Student: The target is a Bet v I/Major latex protein domain-containing protein from Flavobacterium.

Target sequence: MGTEKQSVASQGIVNCNSSIIWQKLIEFGGTEKFVPELIERVVVEGTGIGSIRTIHIKGGGEIIEKLTSVNADKMEMKFIIISTPMPIQNYEGIFTVTHIDDTTCSVLFESIYNVLPEQKAEIYNVIKDFQTVFISNLDK

Starting minibinder: MKIYTPSGDEAEATEEKAKKITEKMLELLLELKKEYKYKGVLTQTIDIDEDGDEVYRFSASILPDDSKEVAEEIAEKLNEKMKELVNE

This is the structural model for those sequences.
Amino acid sequence: MGTEKQSVASQGIVNCNSSIIWQKLIEFGGTEKFVPELIERVVVEGTGIGSIRTIHIKGGGEIIEKLTSVNADKMEMKFIIISTPMPIQNYEGIFTVTHIDDTTCSVLFESIYNVLPEQKAEIYNVIKDFQTVFISNLDK
Amino acid sequence: MKIYTPSGDEAEATEEKAKKITEKMLELLLELKKEYKYKGVLTQTIDIDEDGDEVYRFSASILPDDSKEVAEEIAEKLNEKMKELVNE
Repeated sequence: MGTEKQSVASQGIVNCNSSIIWQKLIEFGGTEKFVPELIERVVVEGTGIGSIRTIHIKGGGEIIEKLTSVNADKMEMKFIIISTPMPIQNYEGIFTVTHIDDTTCSVLFESIYNVLPEQKAEIYNVIKDFQTVFISNLDK
Repeated sequence: MKIYTPSGDEAEATEEKAKKITEKMLELLLELKKEYKYKGVLTQTIDIDEDGDEVYRFSASILPDDSKEVAEEIAEKLNEKMKELVNE
């Protein structure tokens, strides 16, 4: 039995100007502020497309990600996971920021990946919770 | 495709209708966050049900510093709005 494709997307309102949030996302860092209960620190190498972030997990382990697409006109960026201790494959993350007013934007965080059927429910909850906390802390 | 409301009620919708519902739910969430200072988010997931069909699920997340009473009230309002939208 092979892996199955799963898609999880979360969207929320962030009480901050869209340009500020967009800049935070494409800098590819700051993740320890966004998901502080999971992430100990992040190291970013490079800038723009092709930059690599190494996310150091509390308790040990690392997730290594690569920024693969930046569309400033749409405020849409994409990244992939190069290495992870999670039992997933072919992960792509997509952030889209949408302007609402000078102090408010919405953020869509999509995750698309392959996972074994028996692990699907557990990984769904992990990804959904990560997206929720990430979005809720983007203004910090 | 199938859509599930926050309370778990099932409805049918096209992809275009599901996107429109998401837009309207975010508009409501924005209004509610101004009124209640609610900090949660709207989550939409795509999953595969027992029959192999794609299913969209909507939920509102409660964060630790949200009031339980406020969160329940917001969930009820979001669910009622979504029921209204799926029947349009």

Tutor: Every structure and effect on binding here comes from computation, not from experiment.

Student: The first design changes the binder's leucine 42 to methionine. Leu42, in strand 3, makes a backbone hydrogen bond with the target's Gln11. What happens?

Tutor: By the model, it is about as likely to bind as the start, which remains the working design. Met42 keeps the bond, which needs only main-chain atoms.

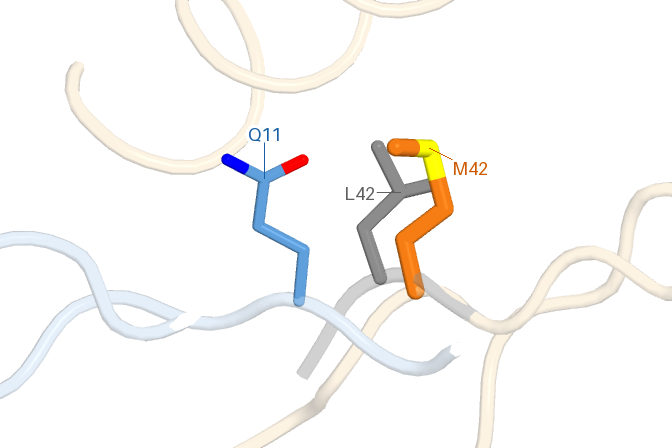
Leucine 42 to methionine beside Gln11, with the old side chain gray, the new one orange and target residues blue. Only one of the repeated predictions is pictured each time, with dashes for its possible hydrogen bonds; only those that persist from model to model count as bonds in the text.

Student: What about aspartate 47 to glutamate? Asp47 forms a salt bridge with the target's Lys120.

Tutor: The predicted chance of binding hardly moves, so Asp47 stays. The longer Glu47 loses the bridge and only grazes the target's Gln6, Ser7 and Tyr124, suggesting that the bridge is dispensable here.

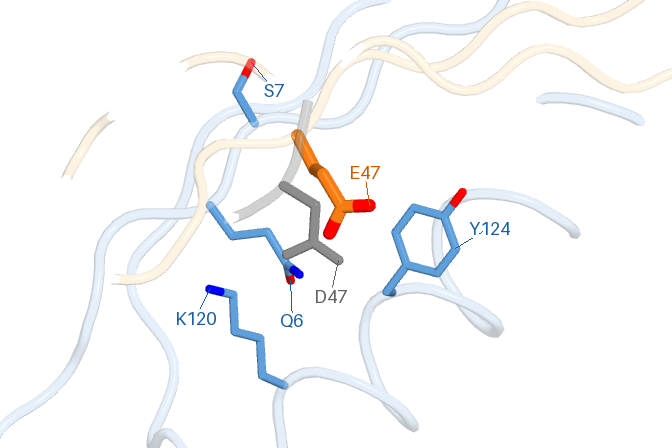
Aspartate 47 to glutamate, with the target's Gln6, Ser7, Lys120 and Tyr124.

Student: Next come leucine 26 to tyrosine, leucine 30 to glutamine, valine 41 to serine and isoleucine 46 to aspartate. On the target, Leu26 touches Gln11, Leu30 touches Ile13, Val41 meets Gly12, Thr132 and Ile135, and Ile46 pairs with Ser7.

Tutor: This design is far less likely to bind, by the model, and has no reliable placement. Making so many nonpolar contacts more polar may be the cause, but no single mutation can be blamed.

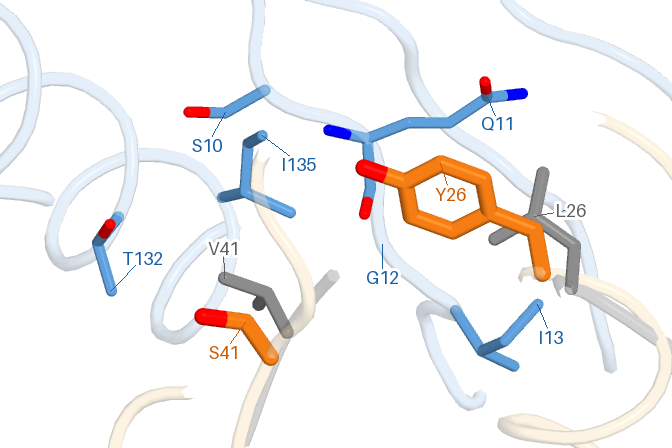
Valine 41 to serine and leucine 26 to tyrosine, overlaid on the earlier pose, near the target's Gln11, Gly12 and Thr132.

Student: And leucine 42 to phenylalanine, where the backbone bonds to the target's Gln11?

Tutor: The model finds binding about equally likely, and Leu42 stays. Phe42 only brushes Gln11, and binder hydrogen bonds to the target's Ser7 and Ser10 disappear. New contacts with its Ser136 and Lys120 may compensate.

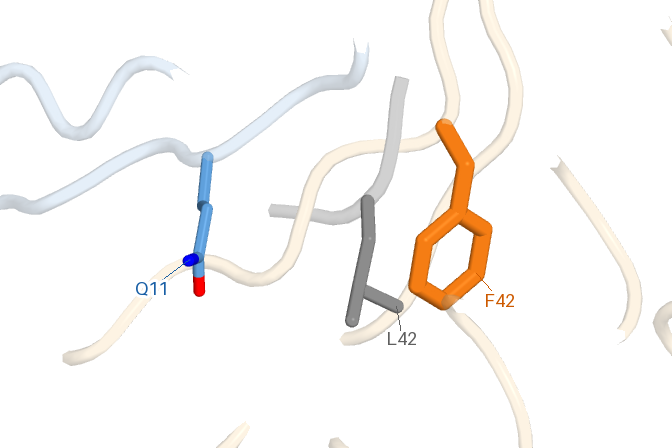
Leucine 42 to phenylalanine beside the target's Gln11.

Student: Take leucine 26 to glutamate, leucine 30 to histidine, glutamine 44 to leucine and isoleucine 46 to tyrosine. The old leucines touch the target's Gln11 and Ile13, while Gln44 and Ile46 pair with its Ala9 and Ser7.

Tutor: Binding becomes less likely in the model, so these are dropped. The arrangement is too uncertain to read contacts from. Possibly helix 1 needs its nonpolar leucines to settle against the target.

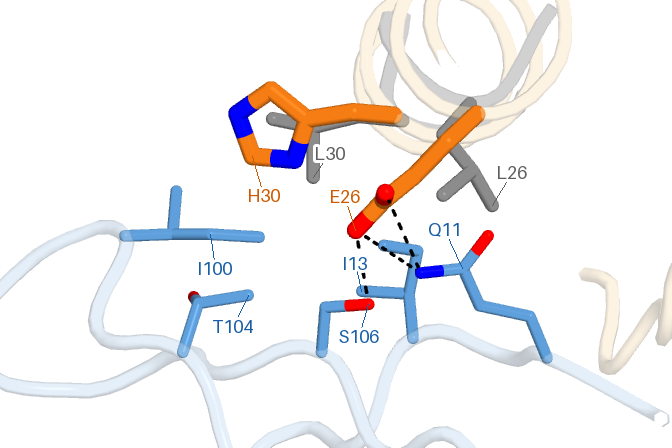
Leucine 26 to glutamate and leucine 30 to histidine, near the target's Gln11 and Ile13.

Student: How about lysine 33 to glutamine, lysine 39 to tyrosine, threonine 43 to tryptophan and aspartate 47 to serine? On the target, Lys33 rests on Ile13, Lys39 skims Ser136, Thr43 hydrogen-bonds to Ser10 and touches Lys128, and Asp47 bridges to Lys120.

Tutor: The model rates this less likely to bind and cannot position it with confidence. Tryptophan may be too bulky for threonine's polar site, though it is not tested alone.

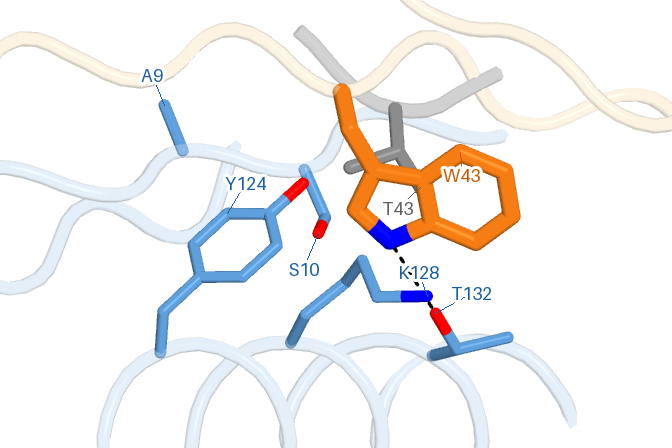
Threonine 43 to tryptophan, near the target's Ser10, Tyr124 and Lys128.

Student: Another design has leucine 26 to arginine, aspartate 47 to histidine, isoleucine 48 to leucine and leucine 63 to valine. The originals meet the target's Gln11, Lys120, Lys120 again (faintly) and Thr132, respectively.

Tutor: It is less likely to bind, by the model, and no trustworthy complex emerges. Putting a charge at 26 while removing the acid at 47 could disturb both ends of the interface.

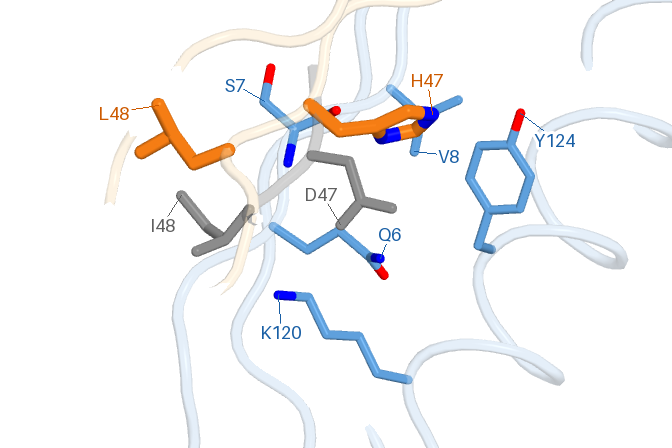
Aspartate 47 to histidine and isoleucine 48 to leucine, overlaid on the earlier pose, near the target's Lys120 and Tyr124.

Student: What of leucine 26 to lysine, valine 41 to serine and isoleucine 48 to threonine? Leu26 lies against the target's Gln11, Val41 against its Gly12, Thr132 and Ile135, and Ile48 just reaches its Lys120.

Tutor: The modelled likelihood of binding falls, and the docking is uncertain. Each mutation replaces a hydrophobic side chain with a polar one, so lost packing is a plausible cause.

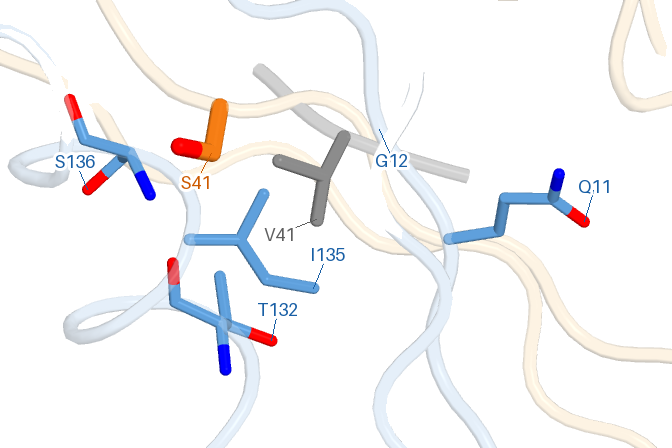
Valine 41 to serine, overlaid on the earlier pose, near the target's Gly12, Thr132 and Ile135.

Student: Now consider valine 41 to alanine, threonine 43 to proline, aspartate 47 to glutamate and isoleucine 48 to tyrosine. Val41 and Thr43 sit by the target's Gly12 and Ser10, and the other two by its Lys120.

Tutor: This is less likely to bind in the prediction, with no dependable pose, so the start remains the working design. Proline is a suspect: it lacks a backbone NH and could distort the strand that pairs with the target.

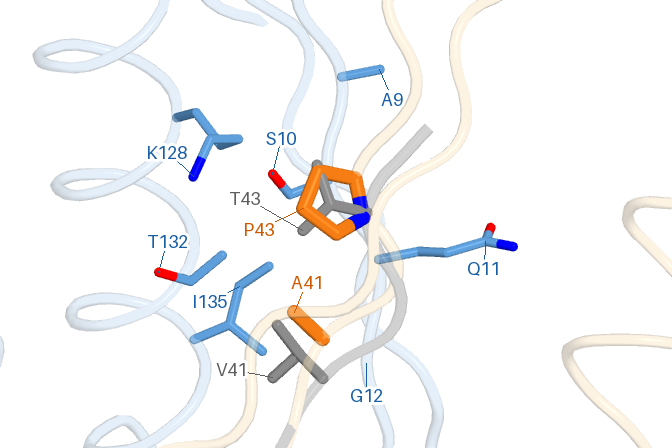
Valine 41 to alanine and threonine 43 to proline, near the target's Ser10, Gly12 and Thr132.

Student: What does glutamine 44 to glutamate do? Gln44 pairs through its backbone with the target's Ala9.

Tutor: It leaves the modelled chance of binding essentially unchanged and is not kept. The pairing survives, although the binder's Ile46 stops packing against the target's Ser7. A charge seems tolerable at 44.

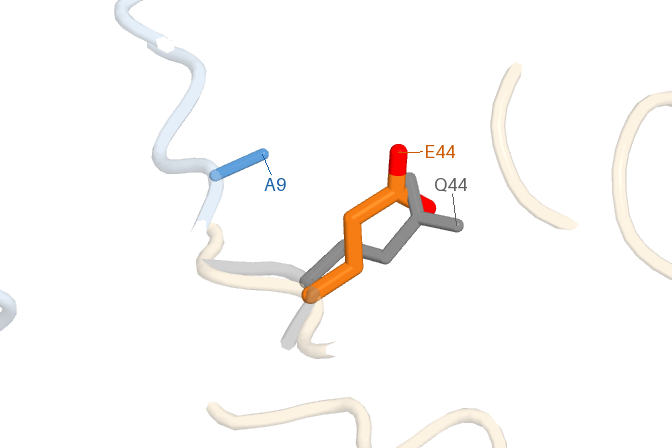
Glutamine 44 to glutamate beside the target's Ala9.

Student: And lysine 33 to tyrosine? Lys33, in helix 1, rests against the target's Ile13.

Tutor: By the model, this is more likely to bind, and it becomes the working design. Tyr33 packs against the target's Asn15 and hydrogen-bonds to it. A broad ring with a polar tip probably suits this partly polar surface better than flexible lysine.

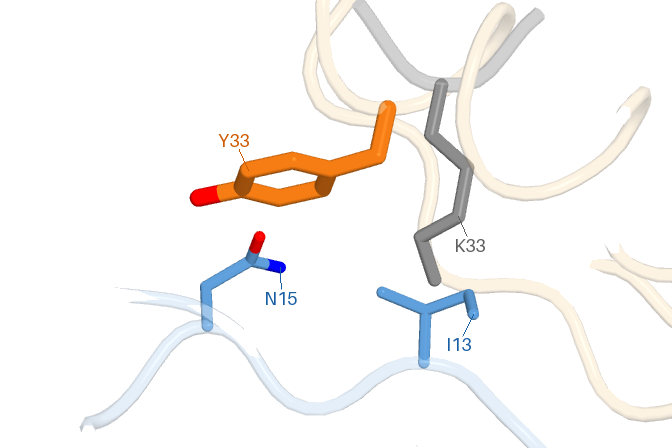
Lysine 33 to tyrosine, with the target's Ile13 and Asn15.

Student: On that background come leucine 26 to glutamine, threonine 43 to lysine and threonine 45 to leucine. On the target, Leu26 touches Gln11, Thr43 bonds to Ser10 beside Lys128, and Thr45 touches Tyr124.

Tutor: The model makes binding far less likely and finds no convincing placement. Lys43 might repel the target's Lys128, and losing Leu26 may add to the damage. None of these is kept.

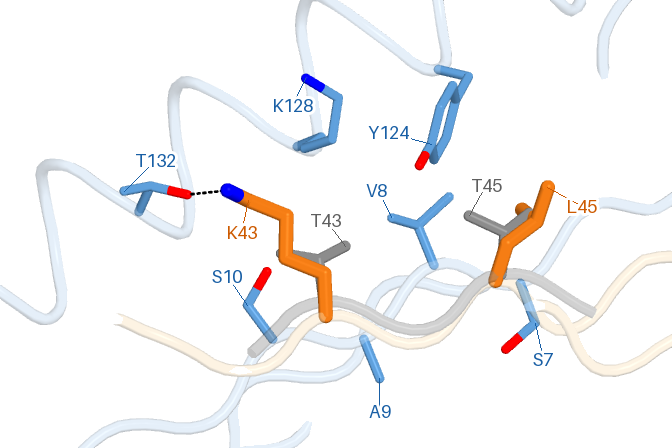
Threonine 43 to lysine and threonine 45 to leucine, near the target's Ser10, Tyr124 and Lys128.

Student: What about leucine 29 to phenylalanine, threonine 43 to asparagine, threonine 45 to leucine and aspartate 47 to glutamate? Leu29 grazes the target's Gln11 and Ile13, and the others meet its Ser10, Tyr124 and Lys120, respectively.

Tutor: Together they make binding more likely, by the model, giving a new working design. Asn43 hydrogen-bonds to the target's Ser10 and Thr132, Leu45 packs against its Gln6 and Tyr124, and Glu47 now holds the bridge to Lys120. Phe29 still makes little contact, and Tyr33 loses its bond to Asn15. An amide among hydroxyls and a leucine against a ring are plausible gains, but the credit is shared.

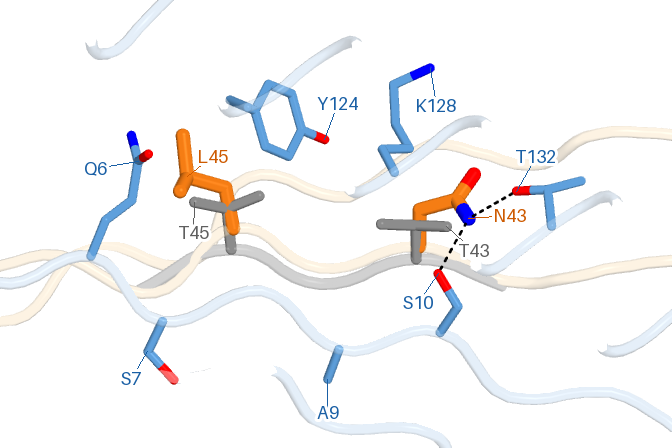
Threonine 43 to asparagine and threonine 45 to leucine, near the target's Gln6, Ser10, Tyr124 and Thr132.

Student: Next are phenylalanine 29 to histidine, glutamine 44 to isoleucine and serine 61 to aspartate. Phe29 brushes the target's Gln11 and Ile13, Gln44 pairs with its Ala9, and Ser61, in strand 4, skims its Thr132.

Tutor: The result is more likely to bind in the model, and all three enter the working design. His29 hydrogen-bonds to the target's Gln11, and Asp61 forms a salt bridge with its Lys128, so marginal contacts become matched polar ones. Ile44 keeps the Ala9 pairing and may steady the strand. Their separate contributions are unknown.

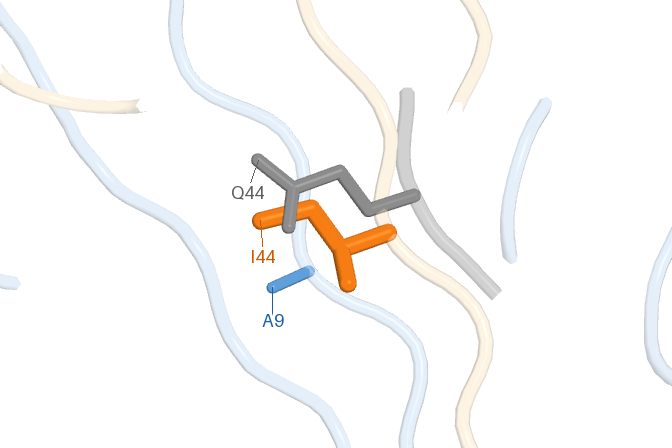
Glutamine 44 to isoleucine beside the target's Ala9.

Student: How do tyrosine 33 to proline, glycine 40 to leucine and isoleucine 46 to glutamate fare? Tyr33 now lies against the target's Ile13, Ile100 and Thr104, Gly40 grazes its Gln11 and Gly12, and Ile46 pairs with and touches its Ser7.

Tutor: That design is less likely to bind, by the model, and is set aside. Pro33 has no lasting contact, Leu40 adds little, and Glu46 keeps only the backbone bond. The binder's Leu26 and His29 lose their hydrogen bonds to Gln11, perhaps because proline disturbs the helix.

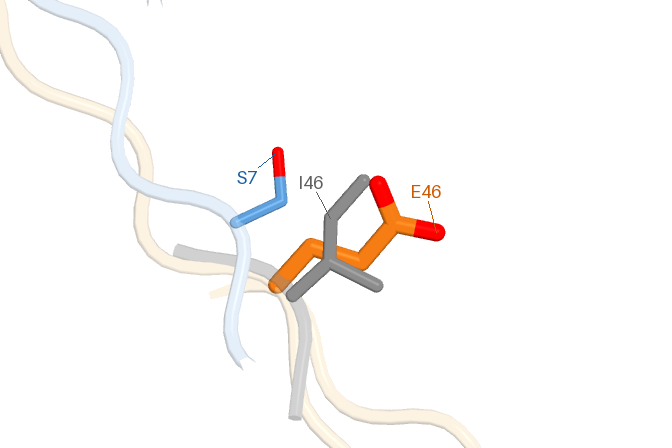
Isoleucine 46 to glutamate beside the target's Ser7.

Student: And isoleucine 44 to valine alone, at the backbone pairing with the target's Ala9?

Tutor: Binding is far less likely in the model, so Ile44 stays. The pairing persists, while the binder's Leu30 leaves the target's Gln11 and Asp61 gains a bond to its Thr132. These contacts do not explain so large a drop, especially as glutamine and glutamate were tolerated on the starting background.

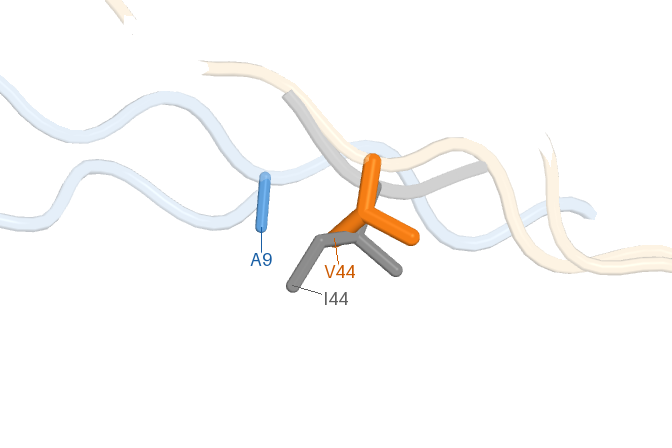
Isoleucine 44 to valine beside the target's Ala9.

Student: What about leucine 26 to isoleucine, asparagine 43 to histidine and leucine 45 to methionine? On the target, Leu26 bonds to Gln11 and touches Leu108, Asn43 bonds to Ala9, Ser10 and Tyr124, and Leu45 touches Gln6 and Tyr124.

Tutor: The model judges this far less likely to bind. Ile26 retains only packing against Gln11, His43 loses the bonds to Ala9 and Tyr124, and Met45 loses Gln6. Asp61's salt bridge also breaks. This network seems to depend on precise side-chain shapes.

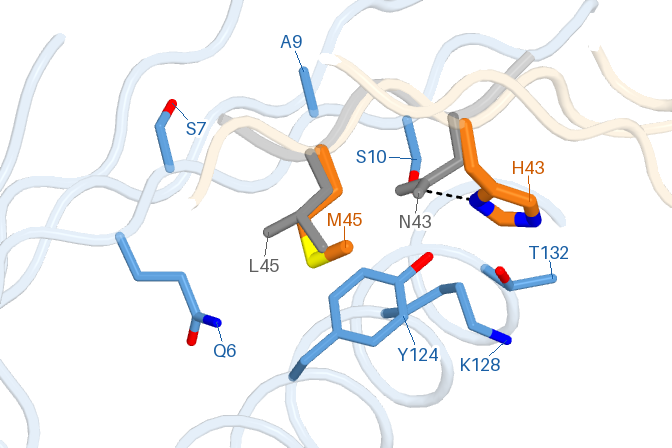
Asparagine 43 to histidine and leucine 45 to methionine, near the target's Gln6, Ser10, Tyr124 and Lys128.

Student: Which design is best overall?

Tutor: The one carrying His29, Tyr33, Asn43, Ile44, Leu45, Glu47 and Asp61. By the model it is far more likely to bind than the start, and its interface is confidently predicted.

Final sequence: MKIYTPSGDEAEATEEKAKKITEKMLELHLELYKEYKYKGVLNILIEIDEDGDEVYRFSADILPDDSKEVAEEIAEKLNEKMKELVNE

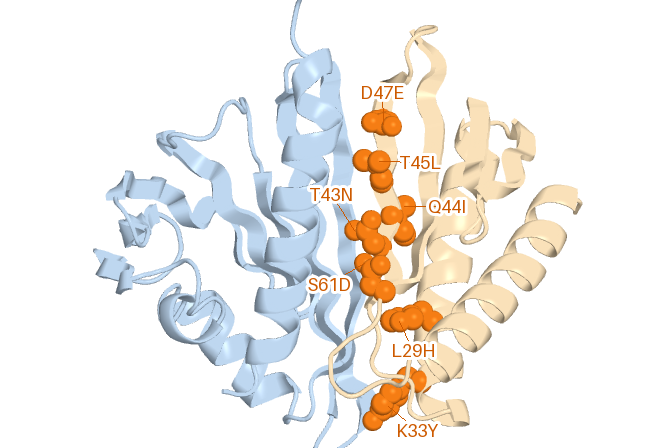
The final complex, with the target pale blue, the binder pale orange and side chains that differ from the start as orange spheres.

Student: So what does this target want from a binder?

Tutor: The predictions favor a strand whose positions 42, 44 and 46 pair with the target's Gln11, Ala9 and Ser7, with isoleucine at 44. Between them, they favor a compact polar residue at 43 for the target's Ser10 and Tyr124, and leucine at 45 against that tyrosine. Acids at 47 and 61 meet the target's Lys120 and Lys128. On the helix, leucines 26 and 30 and a hydrogen-bonding residue at 29 gather around the target's Gln11, while tyrosine at 33 covers its Ile13, Ile100 and Thr104.

They disfavor valine at 44 and, on evidence from combined mutations only, replacing Leu26, shrinking Val41, placing bulk or positive charge at 43, and putting proline in the contacting helix or strand.